Minibinder design against bacterial UDP-3-O-(3-hydroxymyristoyl)glucosamine N-acyltransferase

Target sequence: MILEDDVEIGANTTIDRSRFKSTIIRKGAKIDNLVQIAHNVEIGEHNAIAAQTGIAGSAKTGKHVMLGGQVGILGHVELDNHVRIATRGGASKYLKAGEYRGSPAIPIADYNRQEVHVRKLKDYIARIKELEKKLDELQAQ

Starting binder, 68 residues: DDDHLRLDLSIRPVNPDGTPLAPGERSPVRYATAQLLRNGRVVEDVERPLYTKAEQRRFREYVSRLMQ

The predicted pose of the binder on its target:
Amino acid sequence: MILEDDVEIGANTTIDRSRFKSTIIRKGAKIDNLVQIAHNVEIGEHNAIAAQTGIAGSAKTGKHVMLGGQVGILGHVELDNHVRIATRGGASKYLKAGEYRGSPAIPIADYNRQEVHVRKLKDYIARIKELEKKLDELQAQ
Amino acid sequence: DDDHLRLDLSIRPVNPDGTPLAPGERSPVRYATAQLLRNGRVVEDVERPLYTKAEQRRFREYVSRLMQ
Repeated sequence: MILEDDVEIGANTTIDRSRFKSTIIRKGAKIDNLVQIAHNVEIGEHNAIAAQTGIAGSAKTGKHVMLGGQVGILGHVELDNHVRIATRGGASKYLKAGEYRGSPAIPIADYNRQEVHVRKLKDYIARIKELEKKLDELQAQ
Repeated sequence: DDDHLRLDLSIRPVNPDGTPLAPGERSPVRYATAQLLRNGRVVEDVERPLYTKAEQRRFREYVSRLMQ
């Protein structure tokens, strides 16, 4: 494990070890409470990582990455410099520089209605294509 | 060879007397805790103030060695 200058680590943050590769926390990273850092992770310079975030094995972040609270970074995922992930967001693949979010709370009735529509998305697409075909037929006259 | 090590680690800024900082305050002093678990059992448990950058560097080197 390598800890560089000006690293701050909150309470009850845990770091796992890999026998063959080191976890590295680079200069100026500020890590909040209750963060899990798996083996073979690299945390880039001047990262800000809010509480209850988990970073799986062999994940890597670039410089100036900001992770909100309760973020999940899957194993072997790389985040480019200047990636920002809002609270409760997750990364399952490489992310280029930018801002990301997922899973904001909404009223349960609205969520349930949205889920019904998402399940019907293929049907809606098929219906749109059929209507477009009929429109083309009407216009051919 | 498959020993699982987990380091429970904190390095936090504090007032020189060890009391918590007020919001927005800064301090050069750190308070450090480290608890090393091997296969779920505590095998190292340290807690101390770090008043200087040299002490902070030595502490970082110490915990890095624990994880070897």

The site lay at the N-terminal end of the target sequence. The binder's first strand paired backbone to backbone with target Ile9, Thr13, Ile15 and Arg17, while its helix covered target Met1 and Leu3 to Asp5. All structures and binding effects described here were computed, not measured.

Mutant 1. D8T+R60T changed Asp8, on the binder's first strand against target Asn12 and Thr14, and helix residue Arg60, which lay along target Leu3 to Asp5, hydrogen-bonding to Leu3's backbone and salt-bridging to Asp5. Predicted binding was about unchanged, and the starting design stayed. Thr8 kept the same neighbors and Thr60 reached only Leu3, but binder Arg57 took over the salt bridge, perhaps compensating.

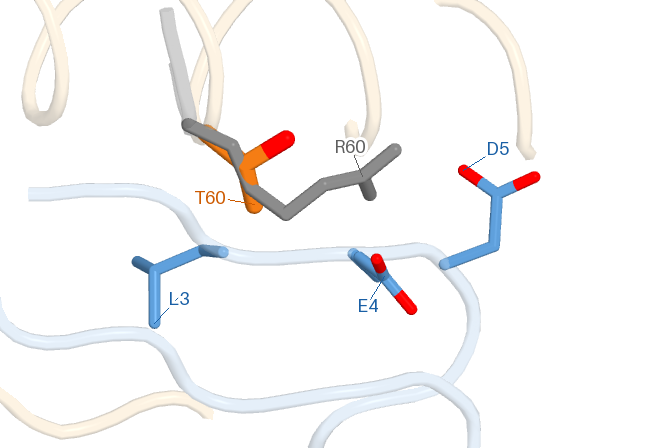
R60T beside target Leu3, Glu4 and Asp5, with the old side chain gray, the new one orange and target residues blue. Only one of the repeated predictions is pictured each time, with dashes for its possible hydrogen bonds; the text goes by what most predictions agree on, which may be fewer bonds.

Mutant 2. L9Y+R60Y replaced Arg60 along with first-strand Leu9, which packed against target Ile9 and paired with Thr13's backbone. The calculation strongly disfavored the pair. No reliable pose emerged, so neither tyrosine could be singled out.

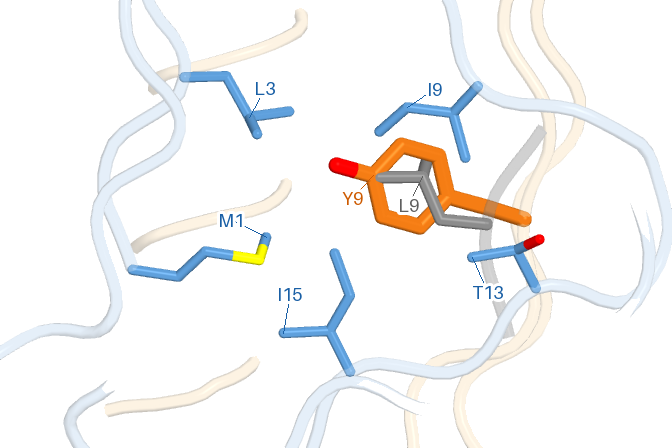
L9Y among target Met1, Leu3, Ile9, Thr13 and Ile15.

Mutant 3. S10M removed a first-strand hydroxyl at a position that hydrogen-bonded to the backbone of target Ile9. It was predicted to boost binding and was carried forward. Met10 lay over target Gly10 and Ala11, small residues that probably left room for a long nonpolar side chain.

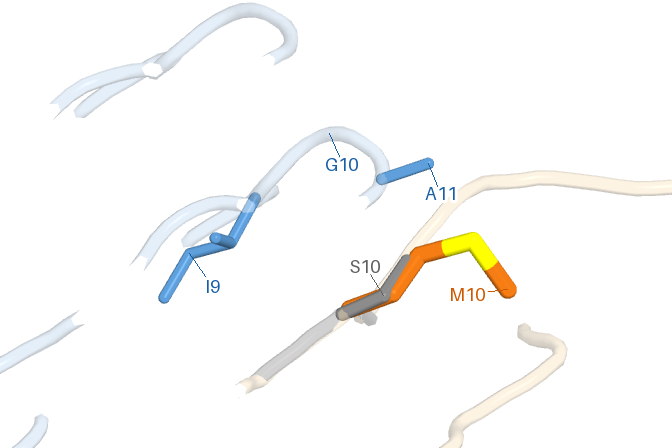
S10M with target Ile9, Gly10 and Ala11.

Mutant 4. L7H+P13E altered two first-strand residues: Leu7, which packed on target Met1 and paired with Ile15's backbone, and Pro13, which rested on target Glu8. This mutant was predicted to bind far worse and could not be docked with confidence. A polar ring beside Met1, a negative charge beside Glu8, or both may have been responsible.

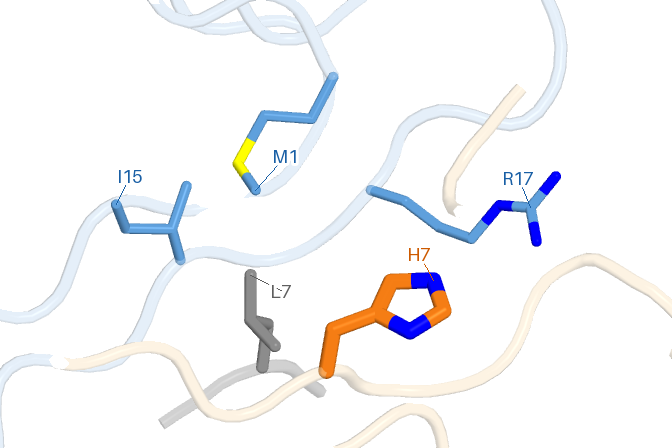
L7H near target Met1, Ile15 and Arg17.

Mutant 5. R6K+P13R changed Pro13 together with first-strand Arg6, which lay on target Thr14 and formed a salt bridge with Asp16. The calculation saw little difference, and the S10M design was retained. Lys6 preserved those contacts and added a hydrogen bond to target Gln36. Arg13 paired with target Glu8 but approached the like charge of target Lys30. Binder Arg30 lost its own bridge to Glu8, and binder Asp3 and Arg60 lost backbone hydrogen bonds, so gains and losses may have canceled.

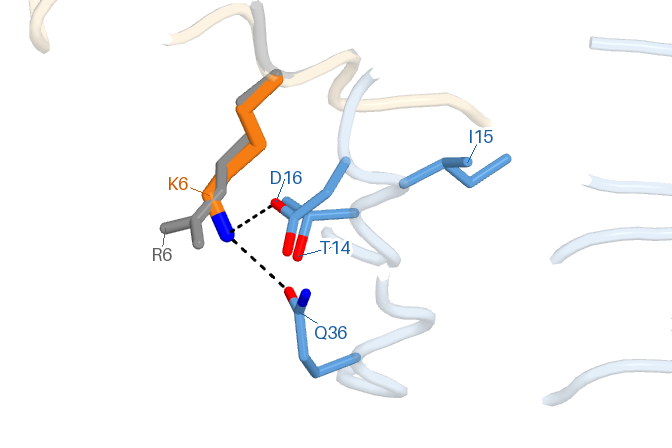
R6K with target Thr14, Ile15, Asp16 and Gln36.

Mutant 6. L9F put an aromatic ring where the binder's leucine met target Ile9. It was predicted to destabilize the complex severely, leaving no dependable pose. Because phenylalanine is also nonpolar, the position seemed to demand a particular size and shape.

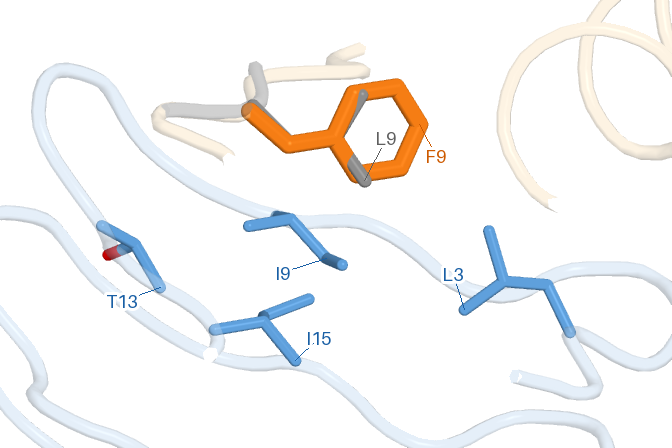
L9F among target Leu3, Ile9, Thr13 and Ile15.

Mutant 7. L7T+R60Y shortened the strand residue against target Met1 and replaced the helix arginine bridging to target Asp5. Together they were predicted to diminish binding. Thr7 kept the backbone pairing and touched Met1 and Ile15, while Tyr60 touched only Leu3 and binder Arg57 again picked up Asp5. Binder Met67 lost contact with Met1, so looser packing there may have contributed, though neither mutation was isolated.

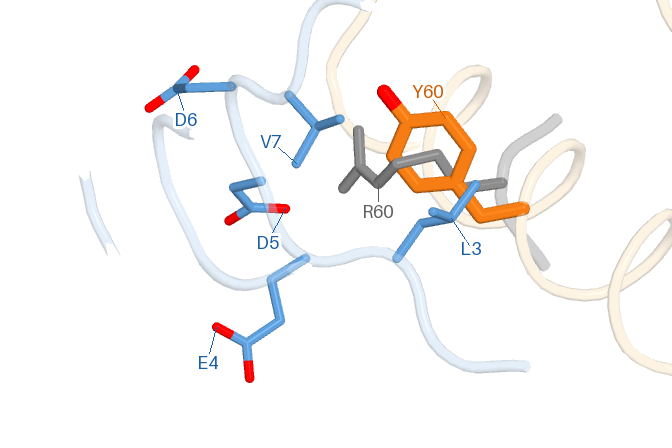
R60Y beside target Leu3 through Val7.

Mutant 8. D1N+L5Q changed Asp1, in the binder's N-terminal loop and only grazing target Arg19, and first-strand Leu5, which packed on target Arg17 and paired with its backbone. The mutant was heavily disfavored by the calculation, with no trustworthy pose. Loss of nonpolar packing at position 5 was the likelier cause, but it was not tested alone.

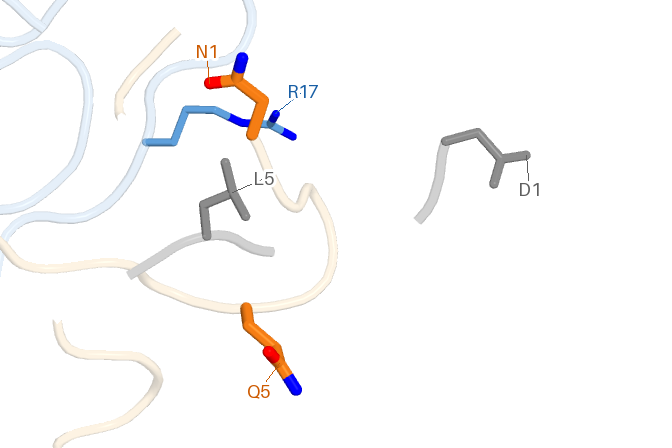
L5Q and D1N laid onto the earlier design's pose, with target Arg17.

Mutant 9. H4K+P49Q involved loop residue His4, in marginal contact with target Asp16, and Pro49, on the binder's third strand and without a lasting target contact. The pair was predicted to bind better and joined S10M in the best design so far. Neither new residue held on to the target, so the contacts did not explain the gain.

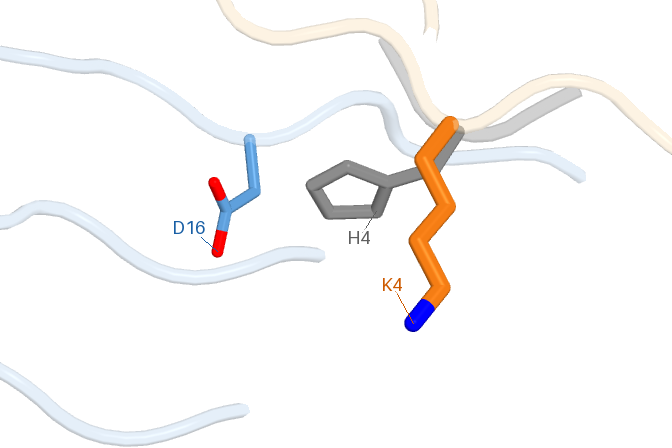
H4K near target Asp16.

Mutant 10. L5I swapped the binder leucine against target Arg17 for its isomer. The calculation favored the change, and it was kept. Ile5 made the same contacts, and binder Met67 now also packed on target Ile15. Isoleucine branches close to the backbone and suits strands, which may have steadied the pairing.

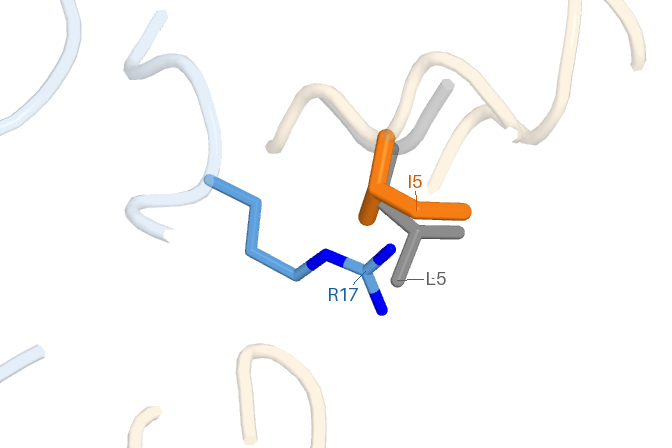
L5I against target Arg17.

Mutant 11. L7R introduced a positive charge where the binder's leucine packed on target Met1. Predicted binding diminished sharply, and no convincing pose remained. A long charged side chain probably fitted poorly among the nonpolar groups there.

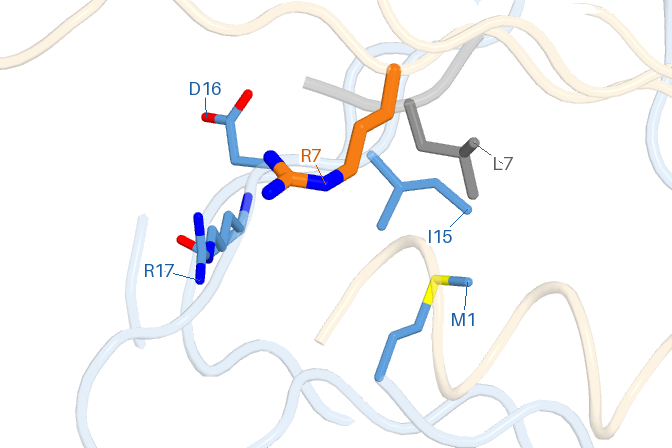
L7R near target Met1, Ile15, Asp16 and Arg17.

Mutant 12. L9A+R30A trimmed the leucine on target Ile9 and second-strand Arg30, the salt-bridge partner of target Glu8. The complex was predicted to be greatly destabilized. Ala9 kept its backbone bond to Thr13, but both side-chain contacts vanished. Binder Arg60 and Val63 also stopped packing on target Asp5 and Met1, respectively. A cavity at position 9 was a plausible cause, as was the missing charge pair.

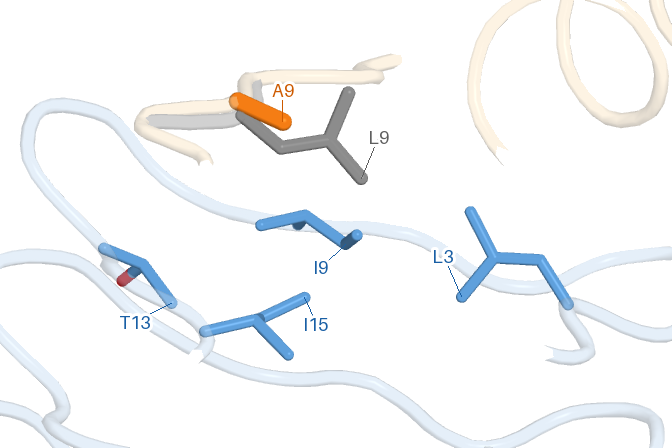
L9A among target Leu3, Ile9, Thr13 and Ile15.

Mutant 13. R30K exchanged the binder arginine facing target Glu8 for lysine. Binding was predicted to stay much the same, and Arg30 remained. Lys30 formed the same salt bridge, suggesting that either positive side chain could serve.

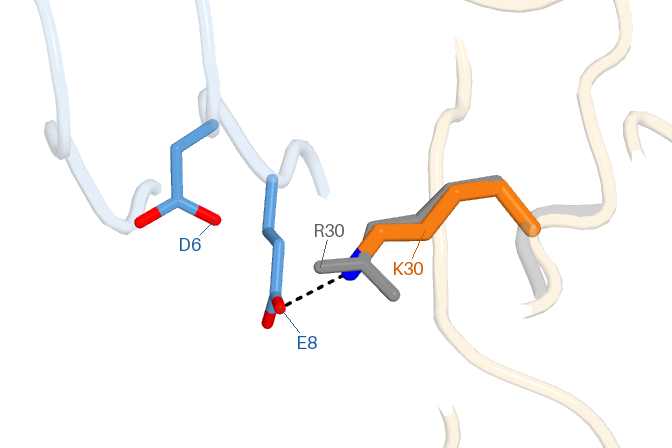
R30K with target Asp6 and Glu8.

Mutant 14. I11E changed the first-strand residue paired with the backbone of target Ile9. The result was predicted to bind much worse, without a credible pose. Glutamate is less suited to strands than isoleucine, and its charge may have been unwelcome near target Ile9 and the acidic Glu8.

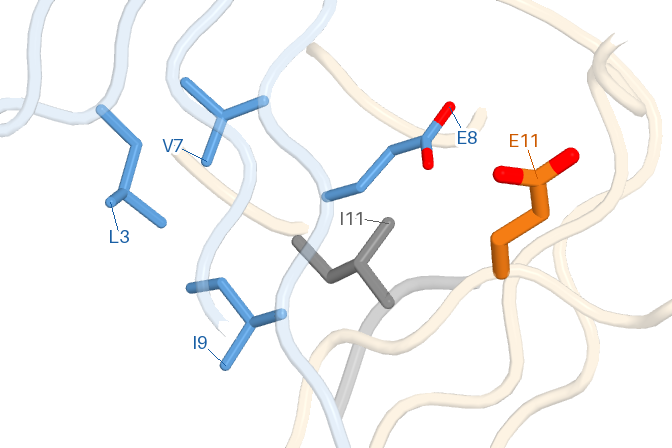
I11E laid onto the earlier design's pose, with target Leu3, Val7, Glu8 and Ile9.

Mutant 15. D2H+D8N removed two binder acids: loop residue Asp2, salt-bridged to target Arg19, and Asp8, which by then packed only on target Thr14. The pair was predicted to stabilize the complex and became the best design so far. His2 packed on Arg19 and hydrogen-bonded to it. Asn8 kept Thr14 and added packing and a hydrogen bond with target Asn12. Either set of contacts, or less negative charge facing an acidic site, could have accounted for the gain.

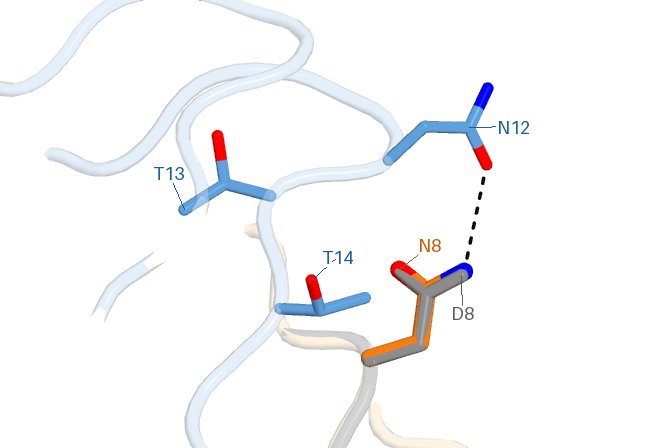
D8N with target Asn12, Thr13 and Thr14.

Mutant 16. L7Y placed a large ring at the binder position against target Met1. It was strongly disfavored by the calculation. Tyr7 still paired with Ile15's backbone but no longer packed on Met1, which binder Leu9 now touched. Binder Val63, Met67 and Asn8 lost packing on target Met1, Ile15 and Asn12, respectively, suggesting that the ring disturbed a closely fitted cluster.

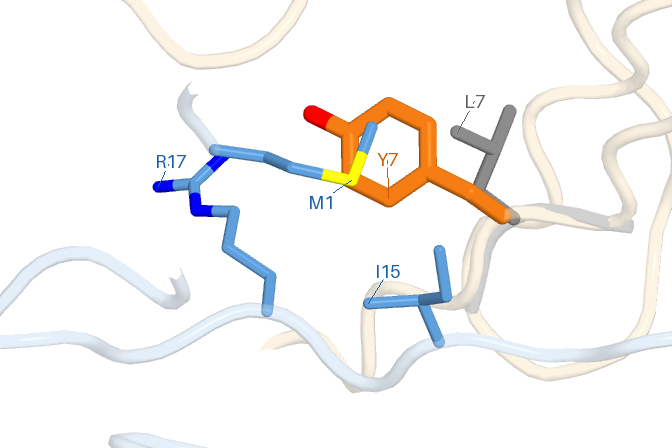
L7Y near target Met1, Ile15 and Arg17.

Mutant 17. L7E+L9Y replaced the binder leucines on target Met1 and Ile9 at once. A steep loss of binding was predicted, and the pose was unresolved. This agreed with earlier results for charge at position 7 and a ring at position 9, although the two effects could not be separated.

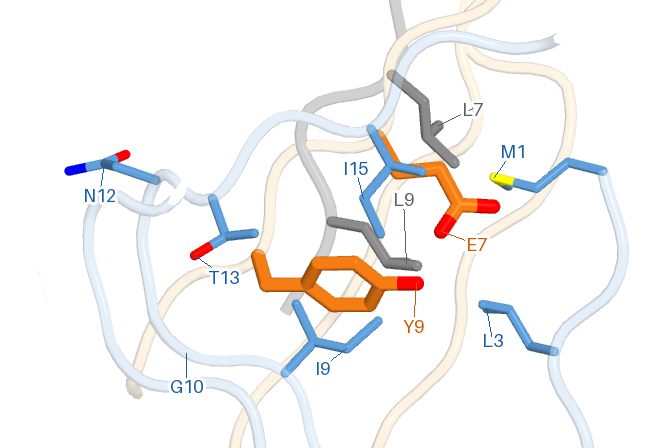
L7E and L9Y among target Met1, Leu3, Ile9, Thr13 and Ile15.

Mutant 18. M67F changed a residue near the end of the binder's helix that packed on target Met1, Ile15 and Arg17. It was predicted to bind worse and was not adopted. Phe67 kept those contacts and added Asp16, so the contacts gave no clear explanation; flexible methionine may simply have fitted better.

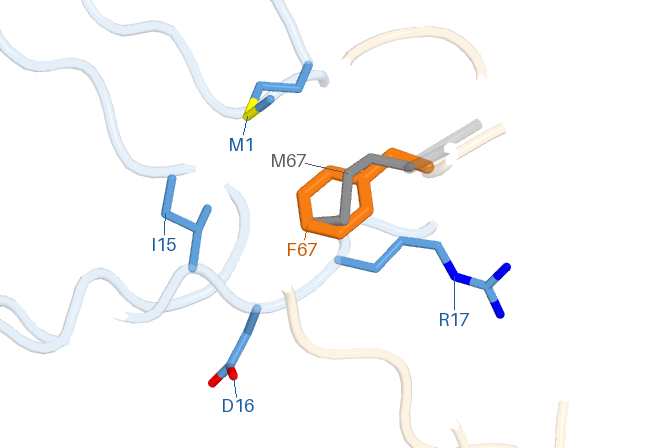
M67F with target Met1, Ile15, Asp16 and Arg17.

The best design overall was mutant 15, carrying D2H+H4K+L5I+D8N+S10M+P49Q. It was predicted to bind far better than the starting design, with a confidently modelled interface.

Final sequence: DHDKIRLNLMIRPVNPDGTPLAPGERSPVRYATAQLLRNGRVVEDVERQLYTKAEQRRFREYVSRLMQ

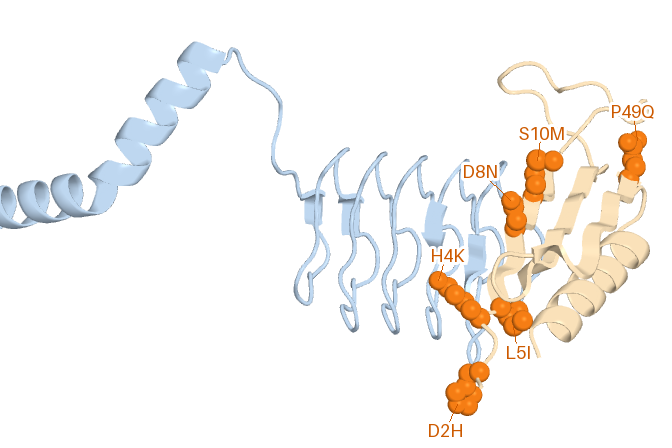
The final complex, with the target pale blue, the binder pale orange and side chains that differ from the start as orange spheres.

For this target, the predictions favored a binder strand paired along target Ile9 to Arg17, with branched nonpolar side chains at alternating positions: Ile5 on Arg17, Leu7 on Met1, Leu9 on Ile9, and Ile11 paired with Ile9's backbone. Every mutant that replaced Leu7 or Leu9 was disfavored, whether the substitute was smaller, aromatic or charged. Glutamate at 11 also fared badly, as did the mutant with glutamine at 5. On the helix, Val63 and Met67 covered target Met1, and methionine was preferred to phenylalanine at 67.

Around that core, the predictions favored methionine at binder position 10, over target Gly10 and Ala11, and the combination of His2 at target Arg19 with Asn8 at target Asn12. Lys4 and Gln49 helped as a pair, for no evident reason. Positive binder residues at 6, 30, 53 and 60 met target Asp16, Glu8, Asp6 and Asp5, respectively. These outer contacts appeared more forgiving: lysine served at 6 and 30, and Arg57 could stand in for Arg60.